# Exploring a minibinder against a Kp4 domain protein

The target is a killer toxin Kp4 domain-containing protein from Agaricomycetes.

Target sequence: MRSTVTIAACLAFVSLNASASPTTSTNCKGSSNCKNLSVASCDAAERTIVASNTYGTNGAKGNTGVCNGNCGIFVQGSNCAYSGQDLINAYSTLRAAGCQKCGSEVFDNGCEITINYVTGC

Starting minibinder: SLSWRERQRKYQEFMERFQRVEYPRARRAAGGGSSSSSSSSAASYANDPLYAEAYARAMDRFEREMAQ

Structure prediction before any mutation:
């Protein structure tokens, strides 16, 4: 009796993708006005992030992120919340991925942290 | 022109519509029937290159609508 120990009884034999490994993707998409953004305005917005704050759309007191000039760094998605440190990290990730102006880091659950053109700041 | 808070609300509405309608449609079209069955249409947005492509297409249309 050759028992192939099929521990795939984990019911997710399909994969180890559900092993709680958060994966993200990045894209450099945003408003058509992003071509006119000043990266310095985005850097200034990033500097106003408070790492210990919570930013998000759950409970939505209009505290989805920060902005400076025409650059906003904010959370999108349903019922999403991230720390300010998470926003700082996402900003760095997007710049390292080559997004010079706008971009989004998209999480497994559909939440995302976005750099984009805004008005009214 | 829209205020920052009004713009945030529009992005949230766009996001809900995109995830409910546009993305599932793009997945079905790209599935072409029998796709590789490694991932059975779970909610794994970050791992799906079609998510980013569909997002870009939908965002471009949304941004044109939002252009001052």
């Amino acid at each position: 009796m050759r028992s192939t120990v099929t521990i795939a009884a984990c019911l997710a034999f399909v994969s180890l993708n559900a092993s709680a490994s958060p994966t993200t993707s990045t894209n450099c998409k945003g408003s058509s006005n992003c071509k006119n953004l000043s990266v310095a305005s985005c850097d200034a917005a990033e500097r106003t992030i408070v790492a210990s704050n919570t930013y998000g759309t759950n409970g939505a007191k209009g505290n989805t992120g920060v902005c400076n000039g025409n650059c906003g760094i904010f959370v999108q998605g349903s019922n999403c919340a991230y720390s300010g440190q998470d926003l700082i990290n996402a900003y760095s990730t997007l710049r390292a991925a080559g997004c010079q102006k706008c971009g989004s880091e998209v999480f497994d659950n559909g939440c995302e942290i976005t750099i984009n053109y805004v008005t009214g700041c | 022109s829209l205020s920052w808070r009004e713009r945030q609300r529009k992005y949230q509405e766009f996001m809900e519509r995109f995830q409910r309608v546009e993305y599932p449609r793009a997945r079905r079209a790209a599935g072409g029937g029998s796709s590789s069955s490694s991932s059975s249409s779970a909610a794994s947005y970050a791992n799906d290159p079609l998510y980013a492509e569909a997002y870009a297409r939908a965002m471009d249309r949304f941004e044109r609508e939002m252009a001052q």

All structures and binding effects described here are computed predictions, not measurements.

## Round 1

What happens when binder tyrosine 11 changes to lysine, alanine 52 to isoleucine and glutamate 63 to aspartate? The combination ranks better and becomes the parent, the design that new mutations build on. In helix 1, Lys11 keeps the packing on target Phe74 and adds a hydrogen bond to the Tyr117 backbone. In helix 2, Ile52 newly reaches target Lys29, while Asp63 keeps a hydrogen bond to Ser31 and packs on Tyr117. Any of these could contribute.

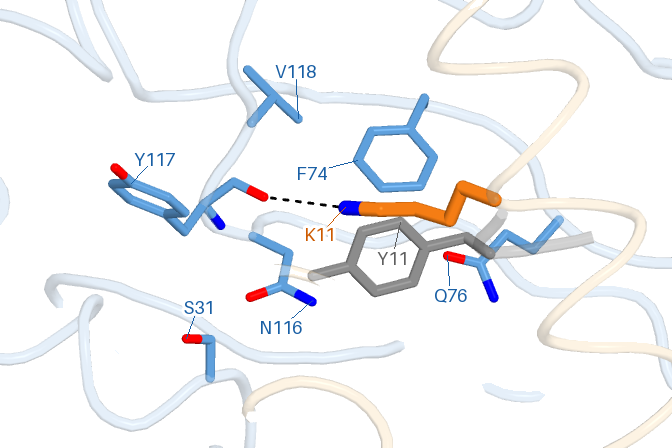
Tyrosine 11 to lysine near target Phe74 and Tyr117, with the old side chain gray, the new one orange and target residues blue. In every panel, a dashed line is a polar contact in that particular model; some don't hold up in repeat predictions, and the text doesn't count them.

## Round 2

How does methionine 15 to phenylalanine fare in helix 1? It is a far better predicted binder and is carried forward. Methionine only grazes target Gln76, whereas phenylalanine lies against Gln76, Gly77 and Glu112. A broad, rigid ring probably covers this patch more fully.

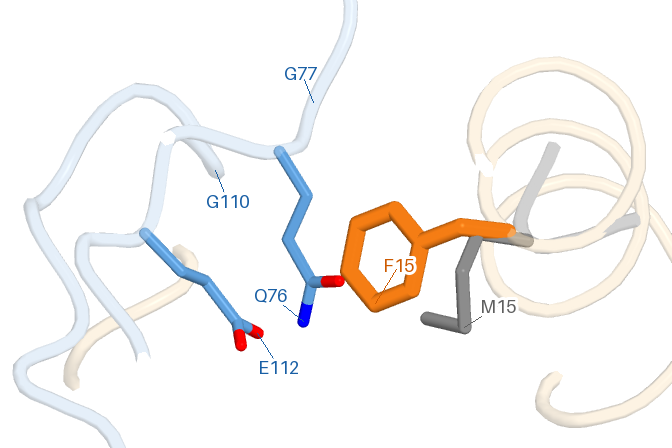
Methionine 15 to phenylalanine beside target Gln76, Gly77 and Glu112.

## Round 3

What about phenylalanine 15 to asparagine, alanine 46 to glutamine, asparagine 47 to serine and glutamate 53 to tryptophan? The variant ranks far worse and is dropped. It has no reliable pose, so its contacts are unknown. It gives up the Phe15 ring, Glu53's salt bridge with target Lys29, and the small loop residue that fits against target Ser25 and Val106.

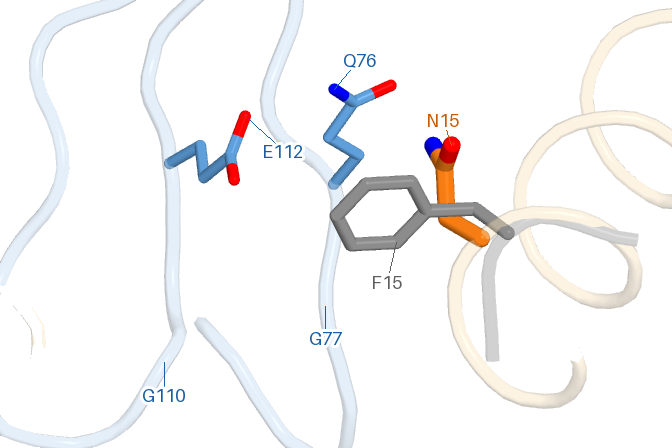
Phenylalanine 15 to asparagine, laid onto the parent's pose near target Gln76 and Glu112.

## Round 4

Suppose phenylalanine 15 becomes serine and aspartate 63 becomes isoleucine? This pair is predicted to be strongly deleterious, with no dependable pose, so the parent stands. Serine is probably too small to replace the ring, and isoleucine cannot make aspartate's hydrogen bonds to target Ser31 and Asn33. Their effects cannot be separated.

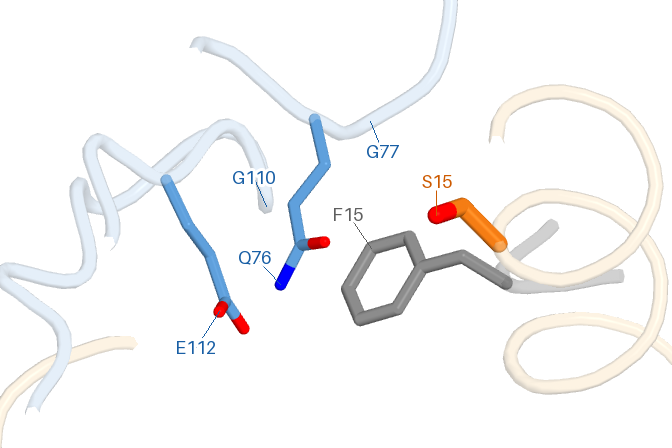
Phenylalanine 15 to serine, laid onto the parent's pose near target Gln76 and Glu112.

## Round 5

What follows from asparagine 47 to aspartate and tyrosine 51 to phenylalanine? The result is a poorer predicted binder and is set aside. Loop position 47 only brushes the target either way. Phe51, in helix 2, packs on target Lys29 but lacks the hydroxyl that bonds to Glu112, a plausible cost. Binder Ile52 also loses its packing.

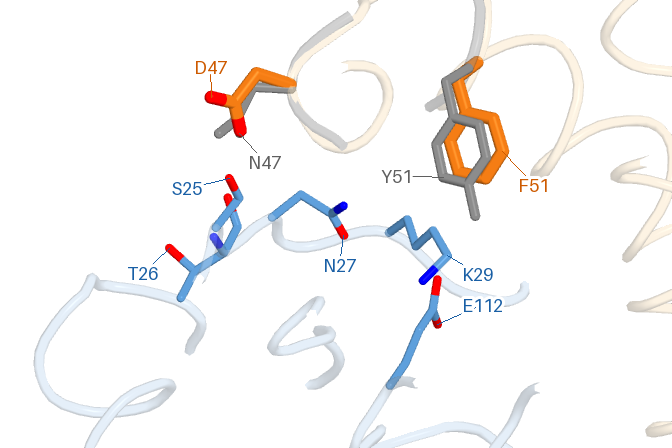
Asparagine 47 to aspartate and tyrosine 51 to phenylalanine, with target Thr26, Lys29 and Glu112.

## Round 6

How do arginine 5 to methionine and glutamate 16 to lysine affect helix 1? They are predicted to be harmful and are not kept. Position 5 skims the target loop around Lys61 before and after, while Lys16 loses most of glutamate's contact with target Ser78. These small differences do not clearly explain the result.

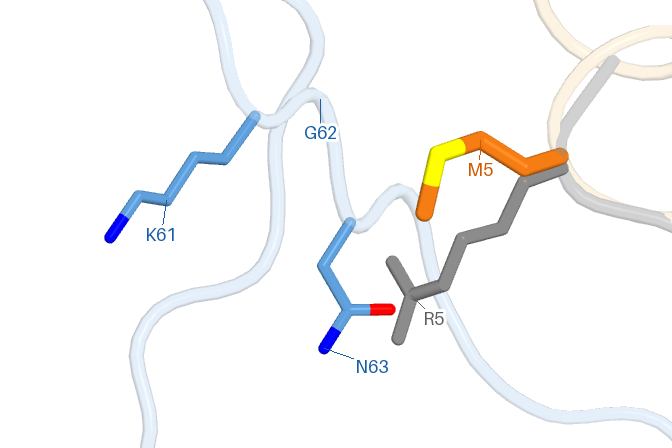
Arginine 5 to methionine near target Lys61, Gly62 and Asn63.

## Round 7

What if lysine 10 becomes arginine, phenylalanine 14 and glutamate 16 become alanine, and alanine 43 becomes serine? The set is predicted to be beneficial and gives the new parent. Positions 10 and 14 have no lasting target contact, and Ala16 lets go of target Ser78, which thus appears dispensable. In the loop, Ser43 keeps the backbone bond to target Ser25, packs on Thr24 and adds a hydrogen bond to Asp108. That may help, though it is not tested alone.

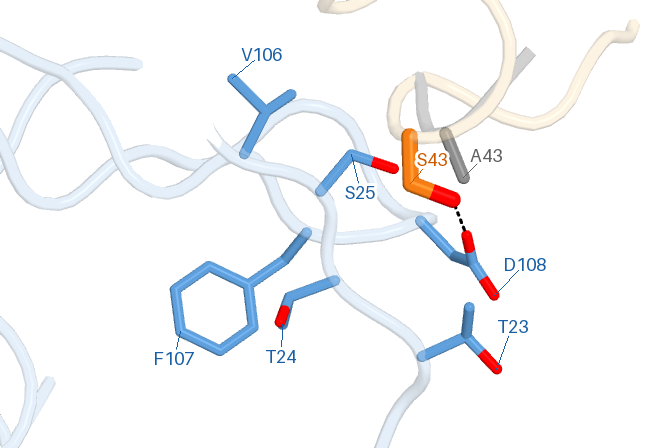
Alanine 43 to serine beside target Thr24, Ser25 and Asp108.

## Round 8

Where do arginine 7 to lysine, alanine 46 to asparagine and aspartate 63 to leucine lead? They rank worse, leaving the parent unchanged. Lys7 still bonds to target Thr119 but no longer packs on it. Asn46 bonds to target Ser25 and Asn27, yet nearby binder residues 41 and 42 lose their bonds to Asp108. Leu63 trades hydrogen bonds to target Ser31 and Asn33 for packing on Asn33. The losses apparently outweigh the gains.

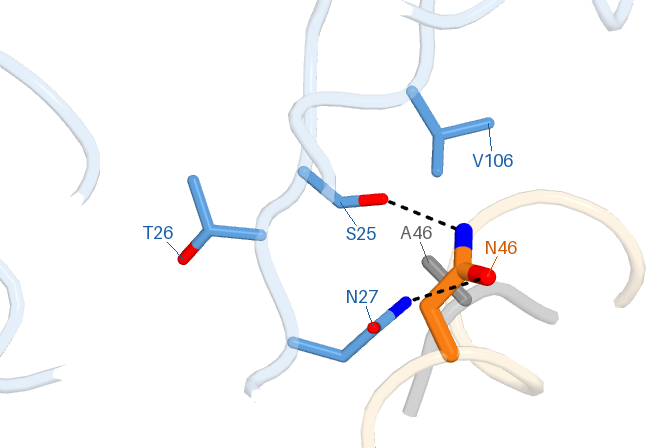
Alanine 46 to asparagine beside target Ser25, Asn27 and Val106.

## Round 9

What comes of tryptophan 4 to glutamine, glutamine 19 to arginine and asparagine 47 to serine? The design ranks far worse, lacks a trustworthy pose and is discarded. In the parent, Trp4 covers target Val66, Cys67 and Val118, a hydrophobic patch that glutamine probably suits poorly. Backbone bonds are also at stake on the target's side: Gly110 with binder Gln19, and Thr26 with binder Asn47.

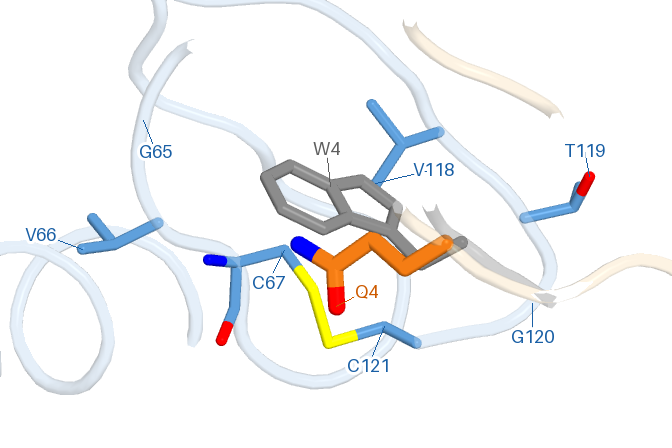
Tryptophan 4 to glutamine, laid onto the parent's pose near target Val66, Cys67 and Val118.

## Round 10

What does aspartate 60 to leucine do in helix 2? This single mutation is predicted to be very harmful and is dropped, with no convincing pose. Asp60 hydrogen-bonds to target Ser31 and to both the side chain and backbone of Ser32. Leucine has no polar atoms in its side chain, so it likely leaves these groups without a partner.

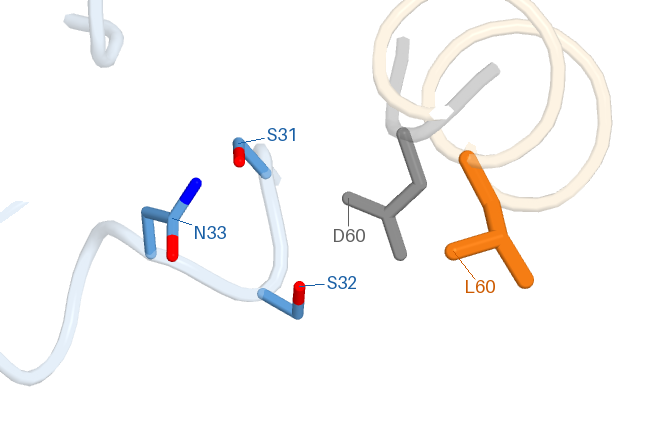
Aspartate 60 to leucine near target Ser31, Ser32 and Asn33.

## Round 11

And serine 41 to tyrosine, in the loop? The change is predicted to be neutral, and the parent is retained. A hydrogen bond to target Asp108 gives way to packing on the same residue, apparently an even trade.

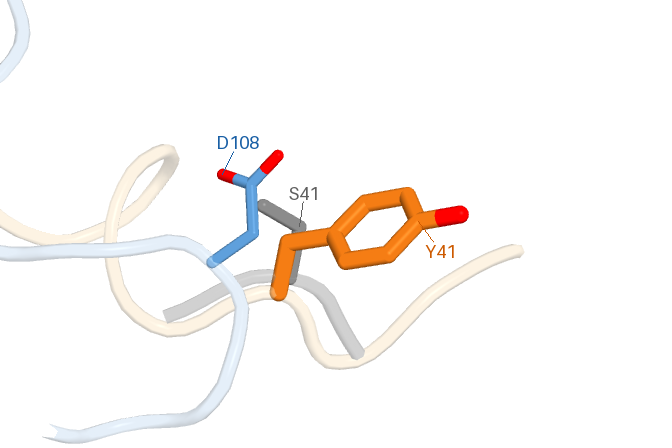
Serine 41 to tyrosine beside target Asp108.

## Round 12

How about glutamine 19 to leucine, serine 43 to phenylalanine and tyrosine 55 to isoleucine? Together they make a poorer predicted binder, which is not kept. The pose shifts. Leu19 loses the bond to target Gly110, and Phe43 those to Ser25 and Asp108. In helix 2, Tyr55 packs on target Gly30 and Gln76 and bonds to Gln76 and Asn116, whereas isoleucine merely grazes Glu112. Removing so many polar partners may unseat the binder.

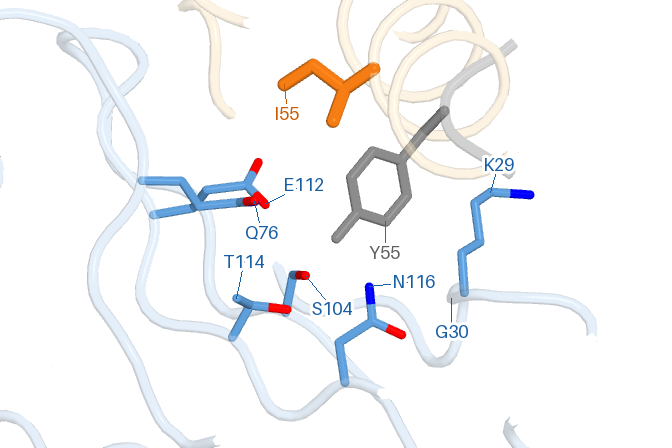
Tyrosine 55 to isoleucine among target Gly30, Gln76, Glu112 and Asn116.

## Round 13

What is the effect of arginine 5 to phenylalanine with serine 41 to arginine? The pair is predicted to be helpful and becomes the parent. Phe5 rests on target Gly62 and Asn63, which arginine hardly reaches. Arg41 packs on target Asp108 in place of serine's hydrogen bond, and neighboring Ala42 settles onto target Val106 and Phe107, although Ser43 loses its Asp108 bond. Either mutation could be responsible.

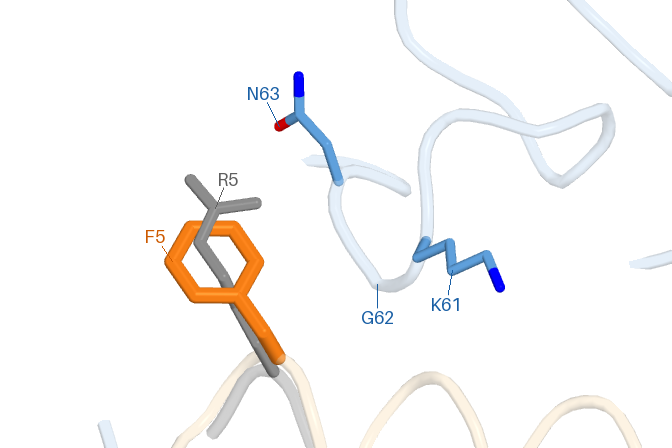
Arginine 5 to phenylalanine near target Lys61, Gly62 and Asn63.

## Round 14

How does aspartate 63 to tyrosine compare? On its own it ranks far worse, so aspartate stays. The ring keeps the packing on target Tyr117 and adds Ser31, but binder Ala42 loses its contacts with target Val106, Phe107 and Asp108. Extra bulk may disturb the fit elsewhere, though the local contacts do not explain so large a drop.

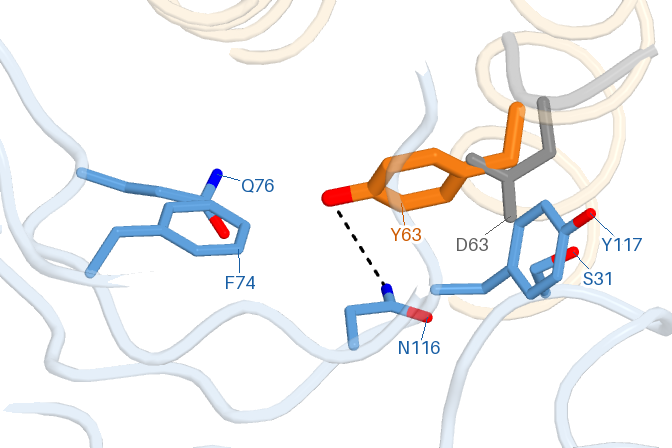
Aspartate 63 to tyrosine near target Ser31 and Tyr117, with the parent laid onto the new pose.

## Round 15

What happens with phenylalanine 5 to glutamate, glutamine 12 to asparagine and alanine 14 to phenylalanine? They are predicted to be harmless but no improvement, so the parent remains. Glu5 only skims target Gly62, suggesting that the ring here is not essential. Asn12 stops packing on target Gly77 but keeps the bond to its backbone and the packing on Thr57. Position 14 still has no stable target contact.

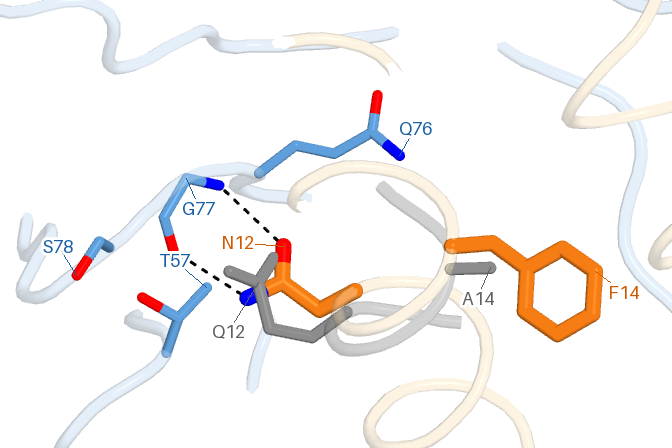
Glutamine 12 to asparagine and alanine 14 to phenylalanine, with target Thr57 and Gly77.

## Round 16

What about arginine 7 to threonine, lysine 11 to alanine, alanine 42 to serine and tyrosine 51 to phenylalanine? This is a much poorer predicted binder and is set aside. Thr7 and Ala11 seem too short to keep the hydrogen bonds to target Thr119 and Tyr117. Ser42 leaves target Val106, Phe107 and Asp108, and Phe51 cannot bond to Glu112. No single loss can be blamed.

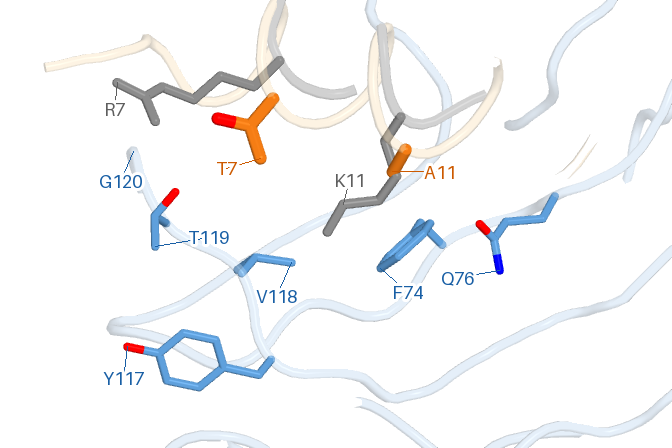
Arginine 7 to threonine and lysine 11 to alanine near target Phe74, Tyr117 and Thr119.

## What this target wants

The best design comes from round 13 and also carries the mutations of rounds 1, 2 and 7. It ranks far better than the start, with a confidently predicted interface.

Final minibinder: SLSWFERQRRKQEAFARFQRVEYPRARRAAGGGSSSSSSSRASSYANDPLYIEAYARAMDRFDREMAQ

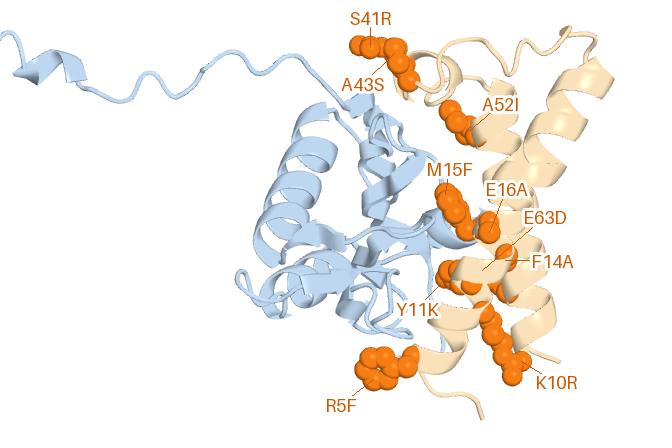
The final complex, with the target pale blue, the binder pale orange and side chains that differ from the start as orange spheres.

The predictions most clearly favor three binder residues, each tested alone: aromatic Phe15 against target Gln76, Gly77 and Glu112, polar Asp60 at target Ser32, and compact Asp63 beside target Tyr117.

Grouped mutations give weaker support for the rest. Helix 1 appears to need a large hydrophobic Trp4 over target Val66, Cys67 and Val118, long Arg7 and Lys11 reaching target Thr119 and Tyr117, and Gln19 bonding to target Gly110. The loop seems best with small residues at 42, 43 and 46, whose backbones bond to the target. In helix 2, Tyr51 and Tyr55 supply both rings and hydroxyls. Binder positions 5, 14 and 41 look more tolerant.

The predictions argue against small polar residues at binder position 15, hydrophobic or bulky replacements for the aspartates at 60 and 63, and removing the tyrosine hydroxyls at 51 and 55.